# Fitting a minibinder to a Kiloniella DUF3168 protein

How can a small protein grip a surface where oily and charged side chains lie side by side? This site, a face of beta strands edged by loops, offers nonpolar groups to cover, but covering them brings a binder close to acids and arginines that need water or a suitable partner.

The target is a DUF3168 domain-containing protein from Kiloniella, possibly just one domain of it: MADASWKVQEAIYAKLSADLSVNVYDNVPPEAQAPYVTIGDDTATDDSTKTDDGQQITLTIHAWSDYAGRKEVKELGAQIYASLHKQPLTVTGFDVREIRWVFGDTIREPDGHTYHGVQRFRIFVQG

The starting binder has 74 residues and no reliably predicted binding position: QPRPSGYRFPSPRYRREFYAYILDYLRRRGDGNTLLYRWYRRRYDNPDRPDYLPAGLRRTYRAFERWRRRRRRQ

Computed backbone of the complex, before any changes:
Amino acid sequence: MADASWKVQEAIYAKLSADLSVNVYDNVPPEAQAPYVTIGDDTATDDSTKTDDGQQITLTIHAWSDYAGRKEVKELGAQIYASLHKQPLTVTGFDVREIRWVFGDTIREPDGHTYHGVQRFRIFVQG
Amino acid sequence: QPRPSGYRFPSPRYRREFYAYILDYLRRRGDGNTLLYRWYRRRYDNPDRPDYLPAGLRRTYRAFERWRRRRRRQ
């Protein structure tokens, strides 16, 4: 069974890029300005696991906001959720059974200005 | 694949101090068992990667440097 995690990440990048109102990055350029969304972190891939029934891939989607308050990061979170949770996802070479939101979190960073949101998704694929 | 150009930490020790600063902040807020805490913890535990400051943390980094300077003056 071929490893689906890279292909799933590529598909989620494409879908979020199409659906969101902000830039989406898998490799954040040095000059990036909030608000923006990133997939995984800018230096590593997220966790994934394989099962007998297919592959379960876990991805973390990050939102970055410098709006004064939590409104913008919460709105980005809602857009990410609406784009992905139980929505169709086309992954070349695999059948996507489901993409499901697991949980999310938001913090205000120690700088007192940046809001950082995170949402975790689980993707089940068969191929 | 080479990493993008950007701010490189002066040393692995300096980088670890930065992430320790964030982790301590999160612990004091009661966020010590969150997804974000674990994300920062992985960066703290891996002193040889990444060696560049993530763009989203530039303002936090400036706050860290101010905090660090105040400690050194005491």

Every structure and outcome here is computed, and none is measured. Each step makes substitutions in the incumbent, the best binder so far, and compares the result with it.

## Step 1: L57R and R59A

Do L57R and R59A make the binder less sticky toward the target?

Prediction: Yes, less sticky. The binder gains a positive charge in a loop and loses one in helix 3. Neither version docks reliably, so contacts cannot explain the decline. The starting design stays.

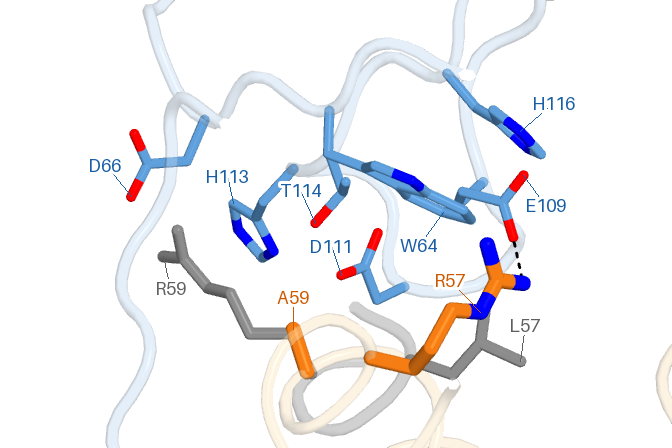
L57R and R59A with target W64, D66 and D111, showing old side chains in gray, new ones in orange and target residues in blue. Throughout, dashed lines are the polar contacts of just the one model drawn; a bond that most other predictions lack is treated as absent in the text.

## Step 2: L36I and T60V

Are L36I and T60V worth keeping for binding?

Prediction: Yes, binding improves, and both carry forward. A defined complex now appears. Binder I36, in helix 2, rests against target D105, T106, I107, H116 and V118, while binder V60, in helix 3, meets the target's E109–P110–D111 loop. Replacing threonine's hydroxyl with a methyl may make burial easier, but this step cannot divide the credit.

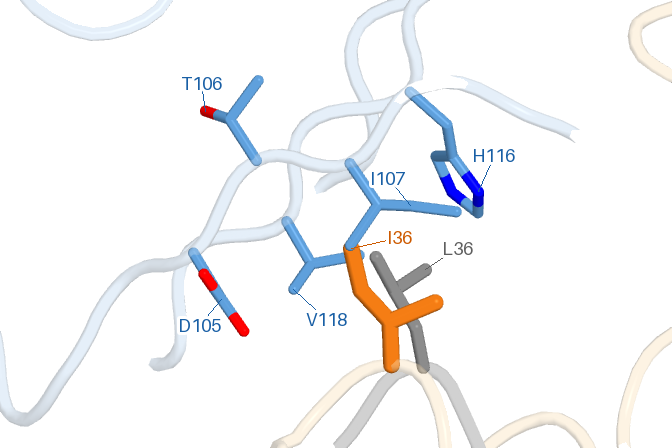
L36I with target D105, I107, H116 and V118.

## Step 3: L26K and V60T

Does the variant with L26K and V60T bind more tightly than the incumbent?

Prediction: No, far less tightly. Binder L26, in helix 1, only grazes target I107, and V60 lies against the P110 loop. With both positions made polar, the complex is no longer well defined. Either loss of nonpolar surface could be responsible.

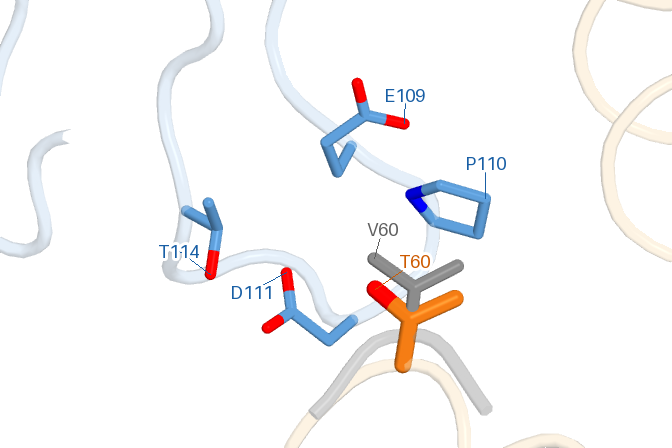
V60T with target E109, P110 and D111.

## Step 4: R3N and Y25R

Would R3N and Y25R give a firmer hold?

Prediction: No, a weaker one. Binder R3, in a loop, has no lasting target contact. Y25, in helix 1, hydrogen-bonds to the backbone of target R108 and leans on E109 and P110. The variant has no dependable placement, and the missing ring is the likelier cause.

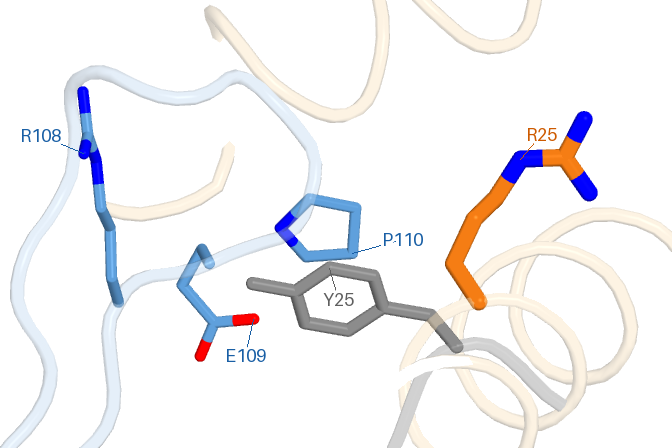
Y25R with target R108, E109 and P110.

## Step 5: R42A and A55L

Is the pairing of R42A and A55L favourable or unfavourable for binding?

Prediction: Unfavourable. Removing binder R42 from helix 2 should ease repulsion with target R120, yet the docking becomes uncertain. Binder A55, in a loop, touches target V28, and leucine may be too bulky there, though neither substitution is tested alone.

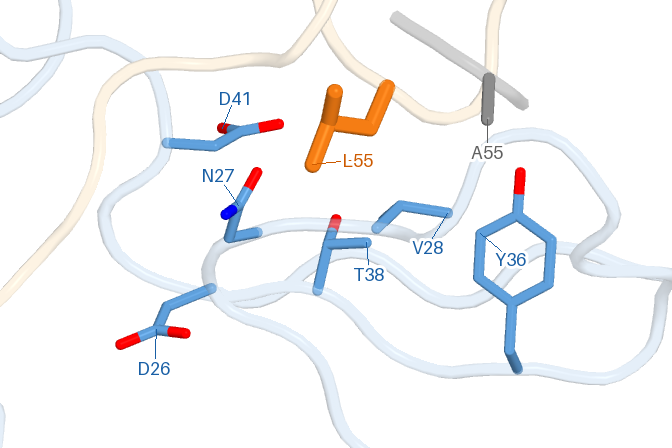
A55L with target N27, V28 and Y36.

## Step 6: L26T

Does L26T reduce the binder's stickiness?

Prediction: Yes, greatly. This substitution alone leaves the binder without a settled position, which leucine's faint contact with target I107 hardly explains. Leucine may instead support the binder's own fold, and threonine is also a poorer helix former.

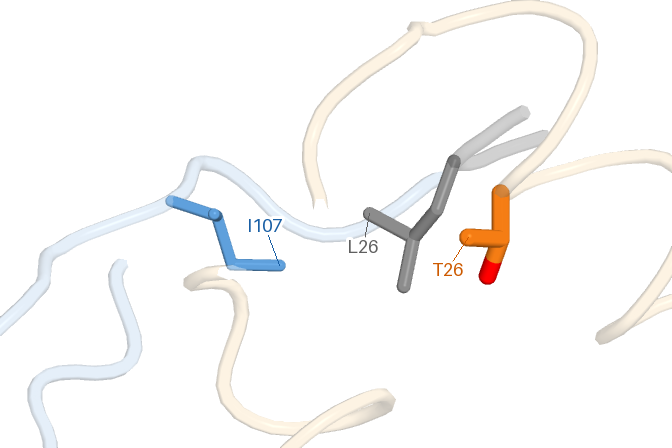
L26T with target I107, the variant superimposed on the incumbent's pose.

## Step 7: L26A and R58K

Would binding benefit from adopting L26A and R58K?

Prediction: No, it declines, and the docking is again unreliable. Binder R58, in helix 3, hydrogen-bonds to the backbone of target A32, which the shorter lysine might miss. Alanine suits helices, so if position 26 contributes, leucine's nonpolar bulk probably matters.

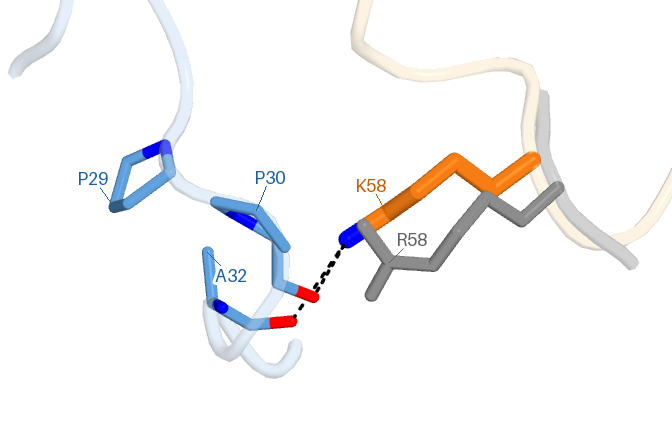
R58K with target P29, P30 and A32.

## Step 8: L35I

Does the L35I variant bind more tightly?

Prediction: No, about as tightly. Binder L35, in helix 2, sits against target F103, V118 and R120. Isoleucine keeps F103 and R120 but loses V118, and binder W39 loses its hydrogen bond to target H62. Those two contacts appear dispensable here. The incumbent keeps leucine.

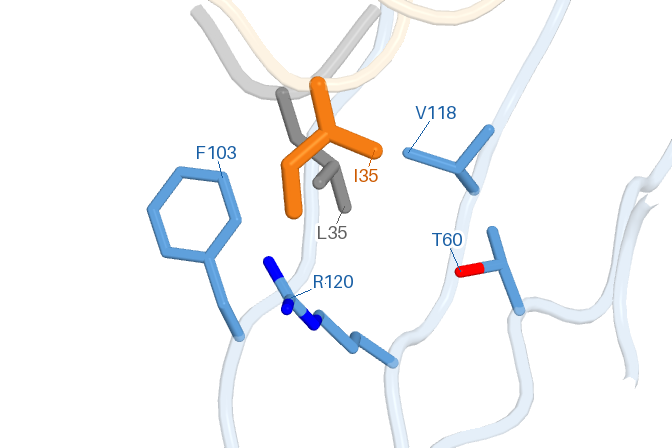
L35I with target F103, V118 and R120.

## Step 9: Y25A and L57K

Would the binder hold on more firmly with Y25A and L57K?

Prediction: No, much less firmly, with no clear bound arrangement. Alanine removes the binder ring that lies on target E109 and P110, along with its hydrogen bond. Lysine puts a charge where binder L57 covers target W64. Both could be costly.

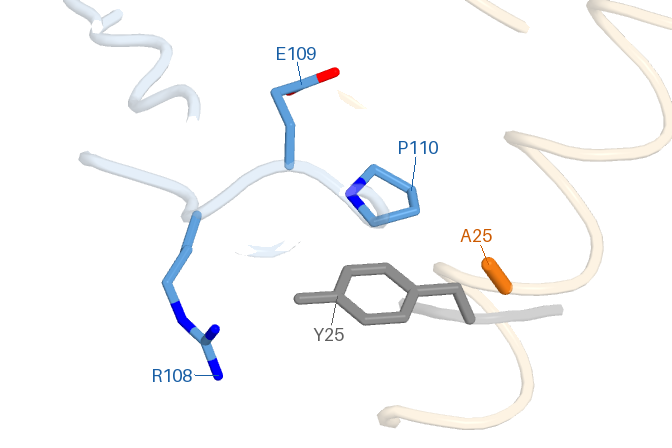
Y25A with target R108, E109 and P110.

## Step 10: Y25P and R59Q

Are Y25P and R59Q together favourable for binding?

Prediction: No, strongly unfavourable, and the complex loses definition. Proline removes the binder's tyrosine contacts and may distort helix 1. Binder R59 forms a salt bridge with target D66 and touches D111 and H113; neutral glutamine cannot supply that charge pairing.

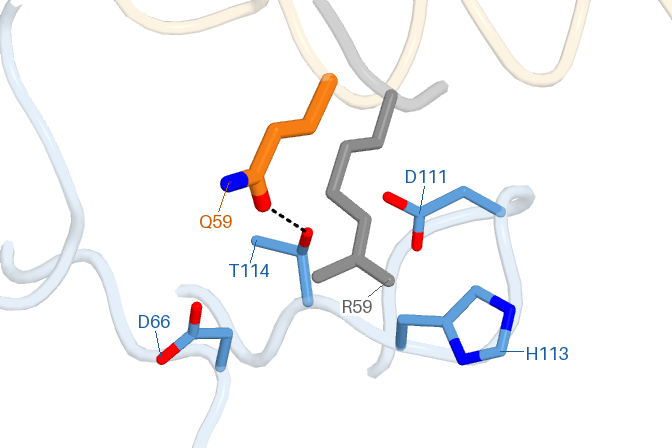
R59Q with target D66, D111 and H113.

## Step 11: W39T and G56I

Is the binder less sticky with W39T and G56I?

Prediction: Yes, less sticky, and its placement becomes doubtful. Binder W39, in helix 2, covers target D42, H62 and H116 and hydrogen-bonds to H62; threonine offers much less surface. The backbone of binder G56 hydrogen-bonds to target Y36, and isoleucine may fit this loop poorly. The two effects cannot be separated.

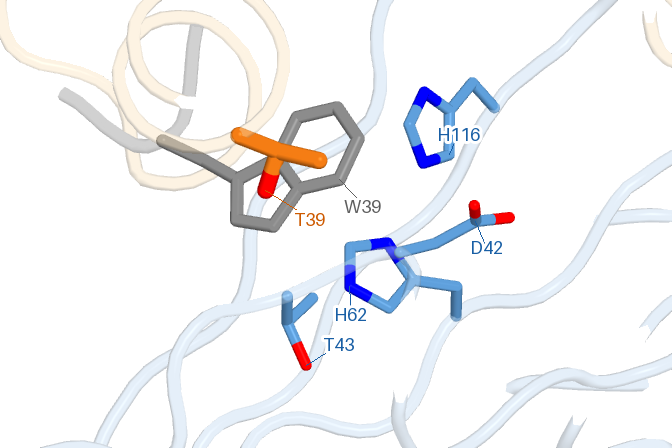
W39T with target D42, H62 and H116.

## Step 12: I36Q and W39K

Are I36Q and W39K worth adopting?

Prediction: No, binding declines sharply, and no reliable complex remains. Binder I36 and W39 cover adjoining parts of the target sheet, from I107 and V118 across to H62. Flexible polar replacements would probably be costly to bury there.

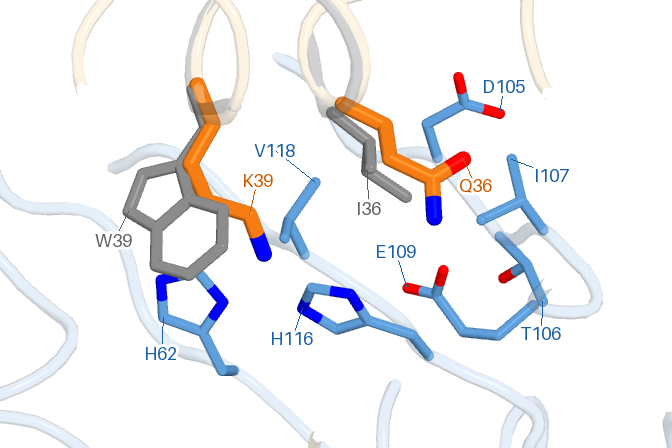
I36Q and W39K with target H62, I107 and H116, the variant superimposed on the incumbent's pose.

## Step 13: I36N and V60E

Do I36N and V60E tighten binding?

Prediction: No, they loosen it greatly, leaving the docking unresolved. Asparagine brings an amide to the binder position facing target I107 and V118. Glutamate replaces the valine beside target E109 and D111, inviting repulsion. Either mismatch might suffice.

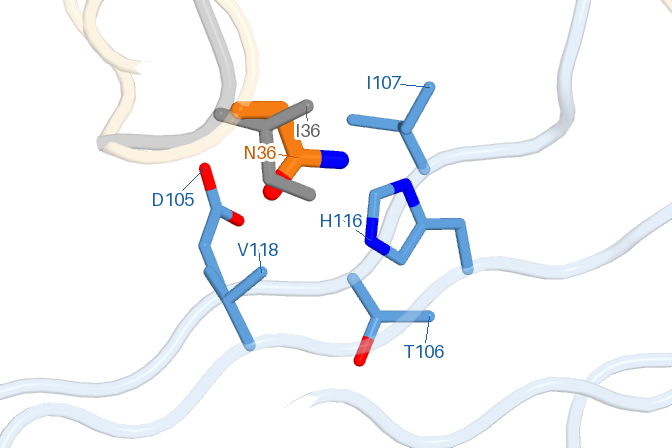
I36N with target I107, H116 and V118, the variant superimposed on the incumbent's pose.

## Step 14: R38D and Y40N

Would R38D and Y40N strengthen the binder's hold?

Prediction: No, the hold is far weaker and the placement uncertain. Binder R38 lies near target R120, so an acid looks sensible. However, binder Y40 touches and hydrogen-bonds to target E109, and asparagine is much shorter. Both new residues are also poor helix formers, which may unsettle helix 2.

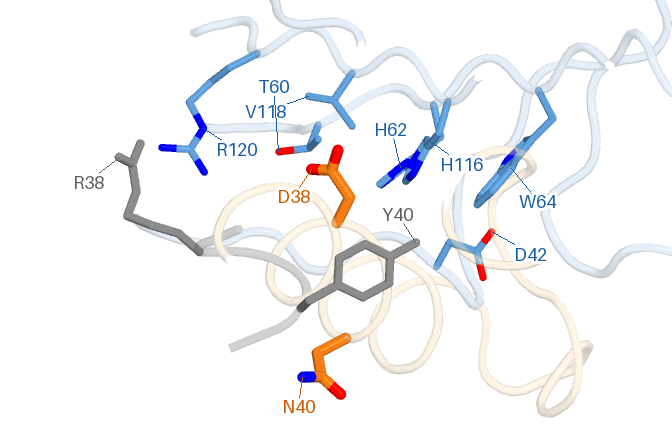
R38D and Y40N with target H62, H116 and R120, the variant superimposed on the incumbent's pose.

## Step 15: I36A and W39Y

Is combining I36A with W39Y favourable or unfavourable?

Prediction: Favourable, and both join the incumbent. Binder A36 retains only target I107, while Y39 keeps H62 and H116 but gives up D42 and the hydrogen bond. Elsewhere, binder D31 and T34 reach target I107, and binder Y25 gains a hydrogen bond to the backbone of target E109. The smaller side chains may let the binder settle closer, though neither can be credited alone.

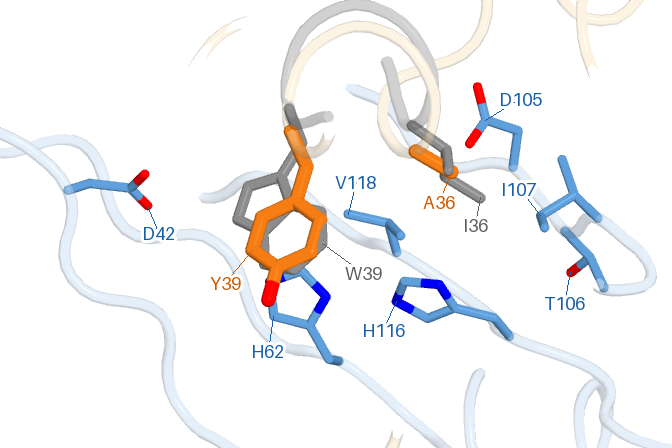
I36A and W39Y with target H62, I107 and H116.

## Step 16: G56P

Does G56P make the binder less sticky?

Prediction: No, stickier, so proline is kept. The binder loses glycine's backbone hydrogen bond to target Y36, but the proline ring nestles against target V28, Y36 and W64. This nonpolar patch suits a compact ring, which may also stiffen the loop in a way isoleucine would not.

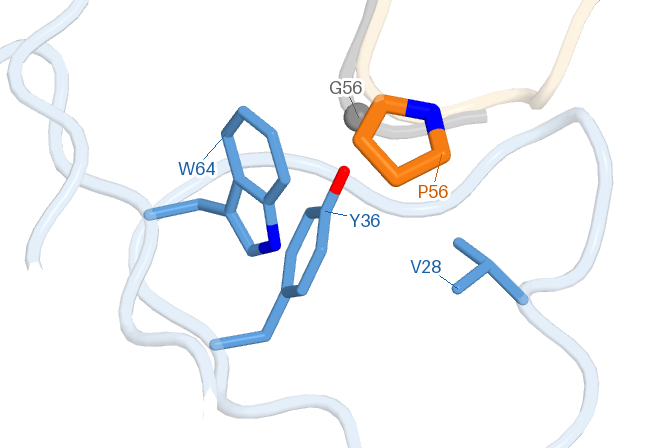
G56P with target V28, Y36 and W64.

## Step 17: L35F

Is L35F worth keeping for binding?

Prediction: No, binding declines. Like leucine, phenylalanine touches target F103, V118 and R120 and keeps a backbone hydrogen bond to D105. It adds target T60 but loses packing with D105 and Q119. Binder R43 gains a salt bridge with target D42 and R38 parts from target R120, while binder R59 leaves target H113. The larger ring may shift the fit, though these mixed changes give no clear cause.

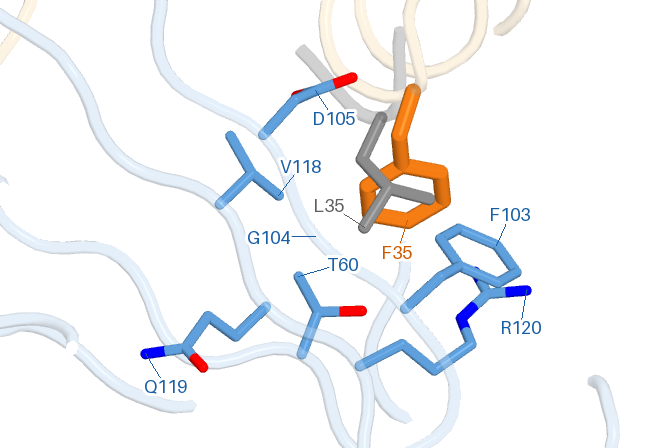
L35F with target T60, F103, V118 and R120.

## Step 18: R38E and R62E

Does the variant with R38E and R62E bind more tightly?

Prediction: Yes, more tightly, and both are retained. Binder E38 turns repulsion with target R120 into a salt bridge. Binder position 62, in helix 3, has no lasting contact either way, so E38 is the likelier contributor. The contrast with step 14 may reflect glutamate's longer reach, its better fit in a helix, or the retention of binder Y40.

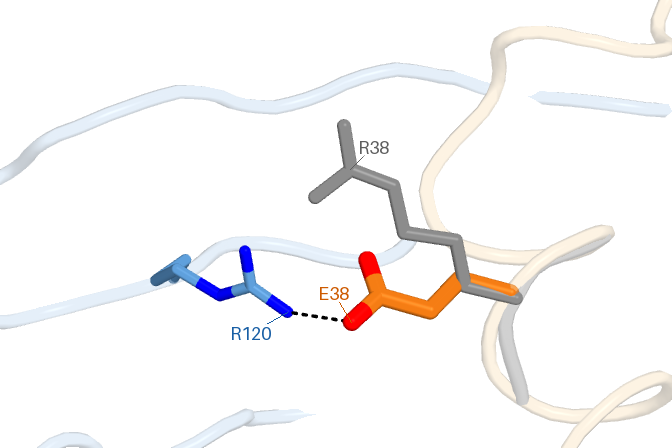
R38E with target R120.

## Step 19: Y52P and R58Y

Would Y52P and R58Y give a firmer hold?

Prediction: No, a weaker one, so the incumbent stands. Binder loop position 52 makes no persistent contact as either residue. Binder R58 now hydrogen-bonds to the backbone of target P30, and tyrosine supplies no replacement. That loss may explain the decline, although proline could also reshape the loop.

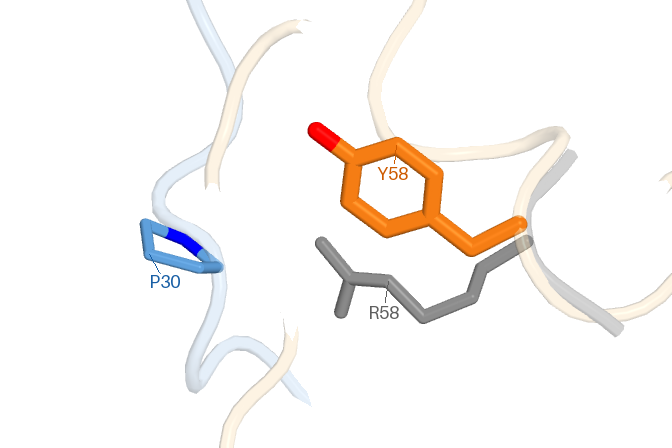
R58Y with target P30.

## What this target wants from a binder

The best design, from step 18, carries L36A, R38E, W39Y, G56P, T60V and R62E: QPRPSGYRFPSPRYRREFYAYILDYLRRRGDGNTLAYEYYRRRYDNPDRPDYLPAPLRRVYEAFERWRRRRRRQ

Its predicted binding is far better than the starting design's, and its modelled interface is well defined.

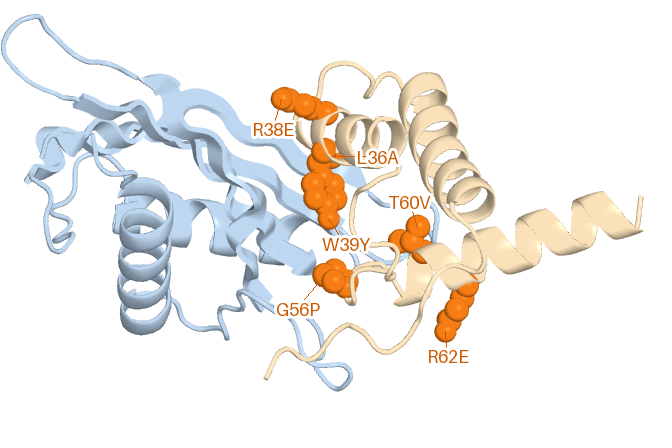
The final complex, with the target pale blue, the binder pale orange and side chains that differ from the start as orange spheres.

On the target sheet, the predictions favor an aliphatic side chain at binder position 35 against F103 and V118, a small nonpolar one at 36 against I107, and an aromatic one at 39 over H62 and H116. Around the target's P110 loop they favor binder Y25, Y40 and V60, with L26 retained despite its light contact. The target's V28–Y36–W64 patch suits binder A55, P56 and L57.

At the edges, the favored design pairs binder E38 with target R120, R49 with target D41, and R59 with target D66 and D111, while binder R58 bonds to the target backbone. Most of these preferences come from paired substitutions or modelled contacts; only positions 26, 35 and 56 are tested alone.

The predictions argue against polar replacements at binder positions 26, 36 and 60, losing the rings at 25, 39 and 40, adding charge at 57, and enlarging 35 to phenylalanine. Overall, they favor modestly sized nonpolar groups where the surfaces meet, with complementary charges around them.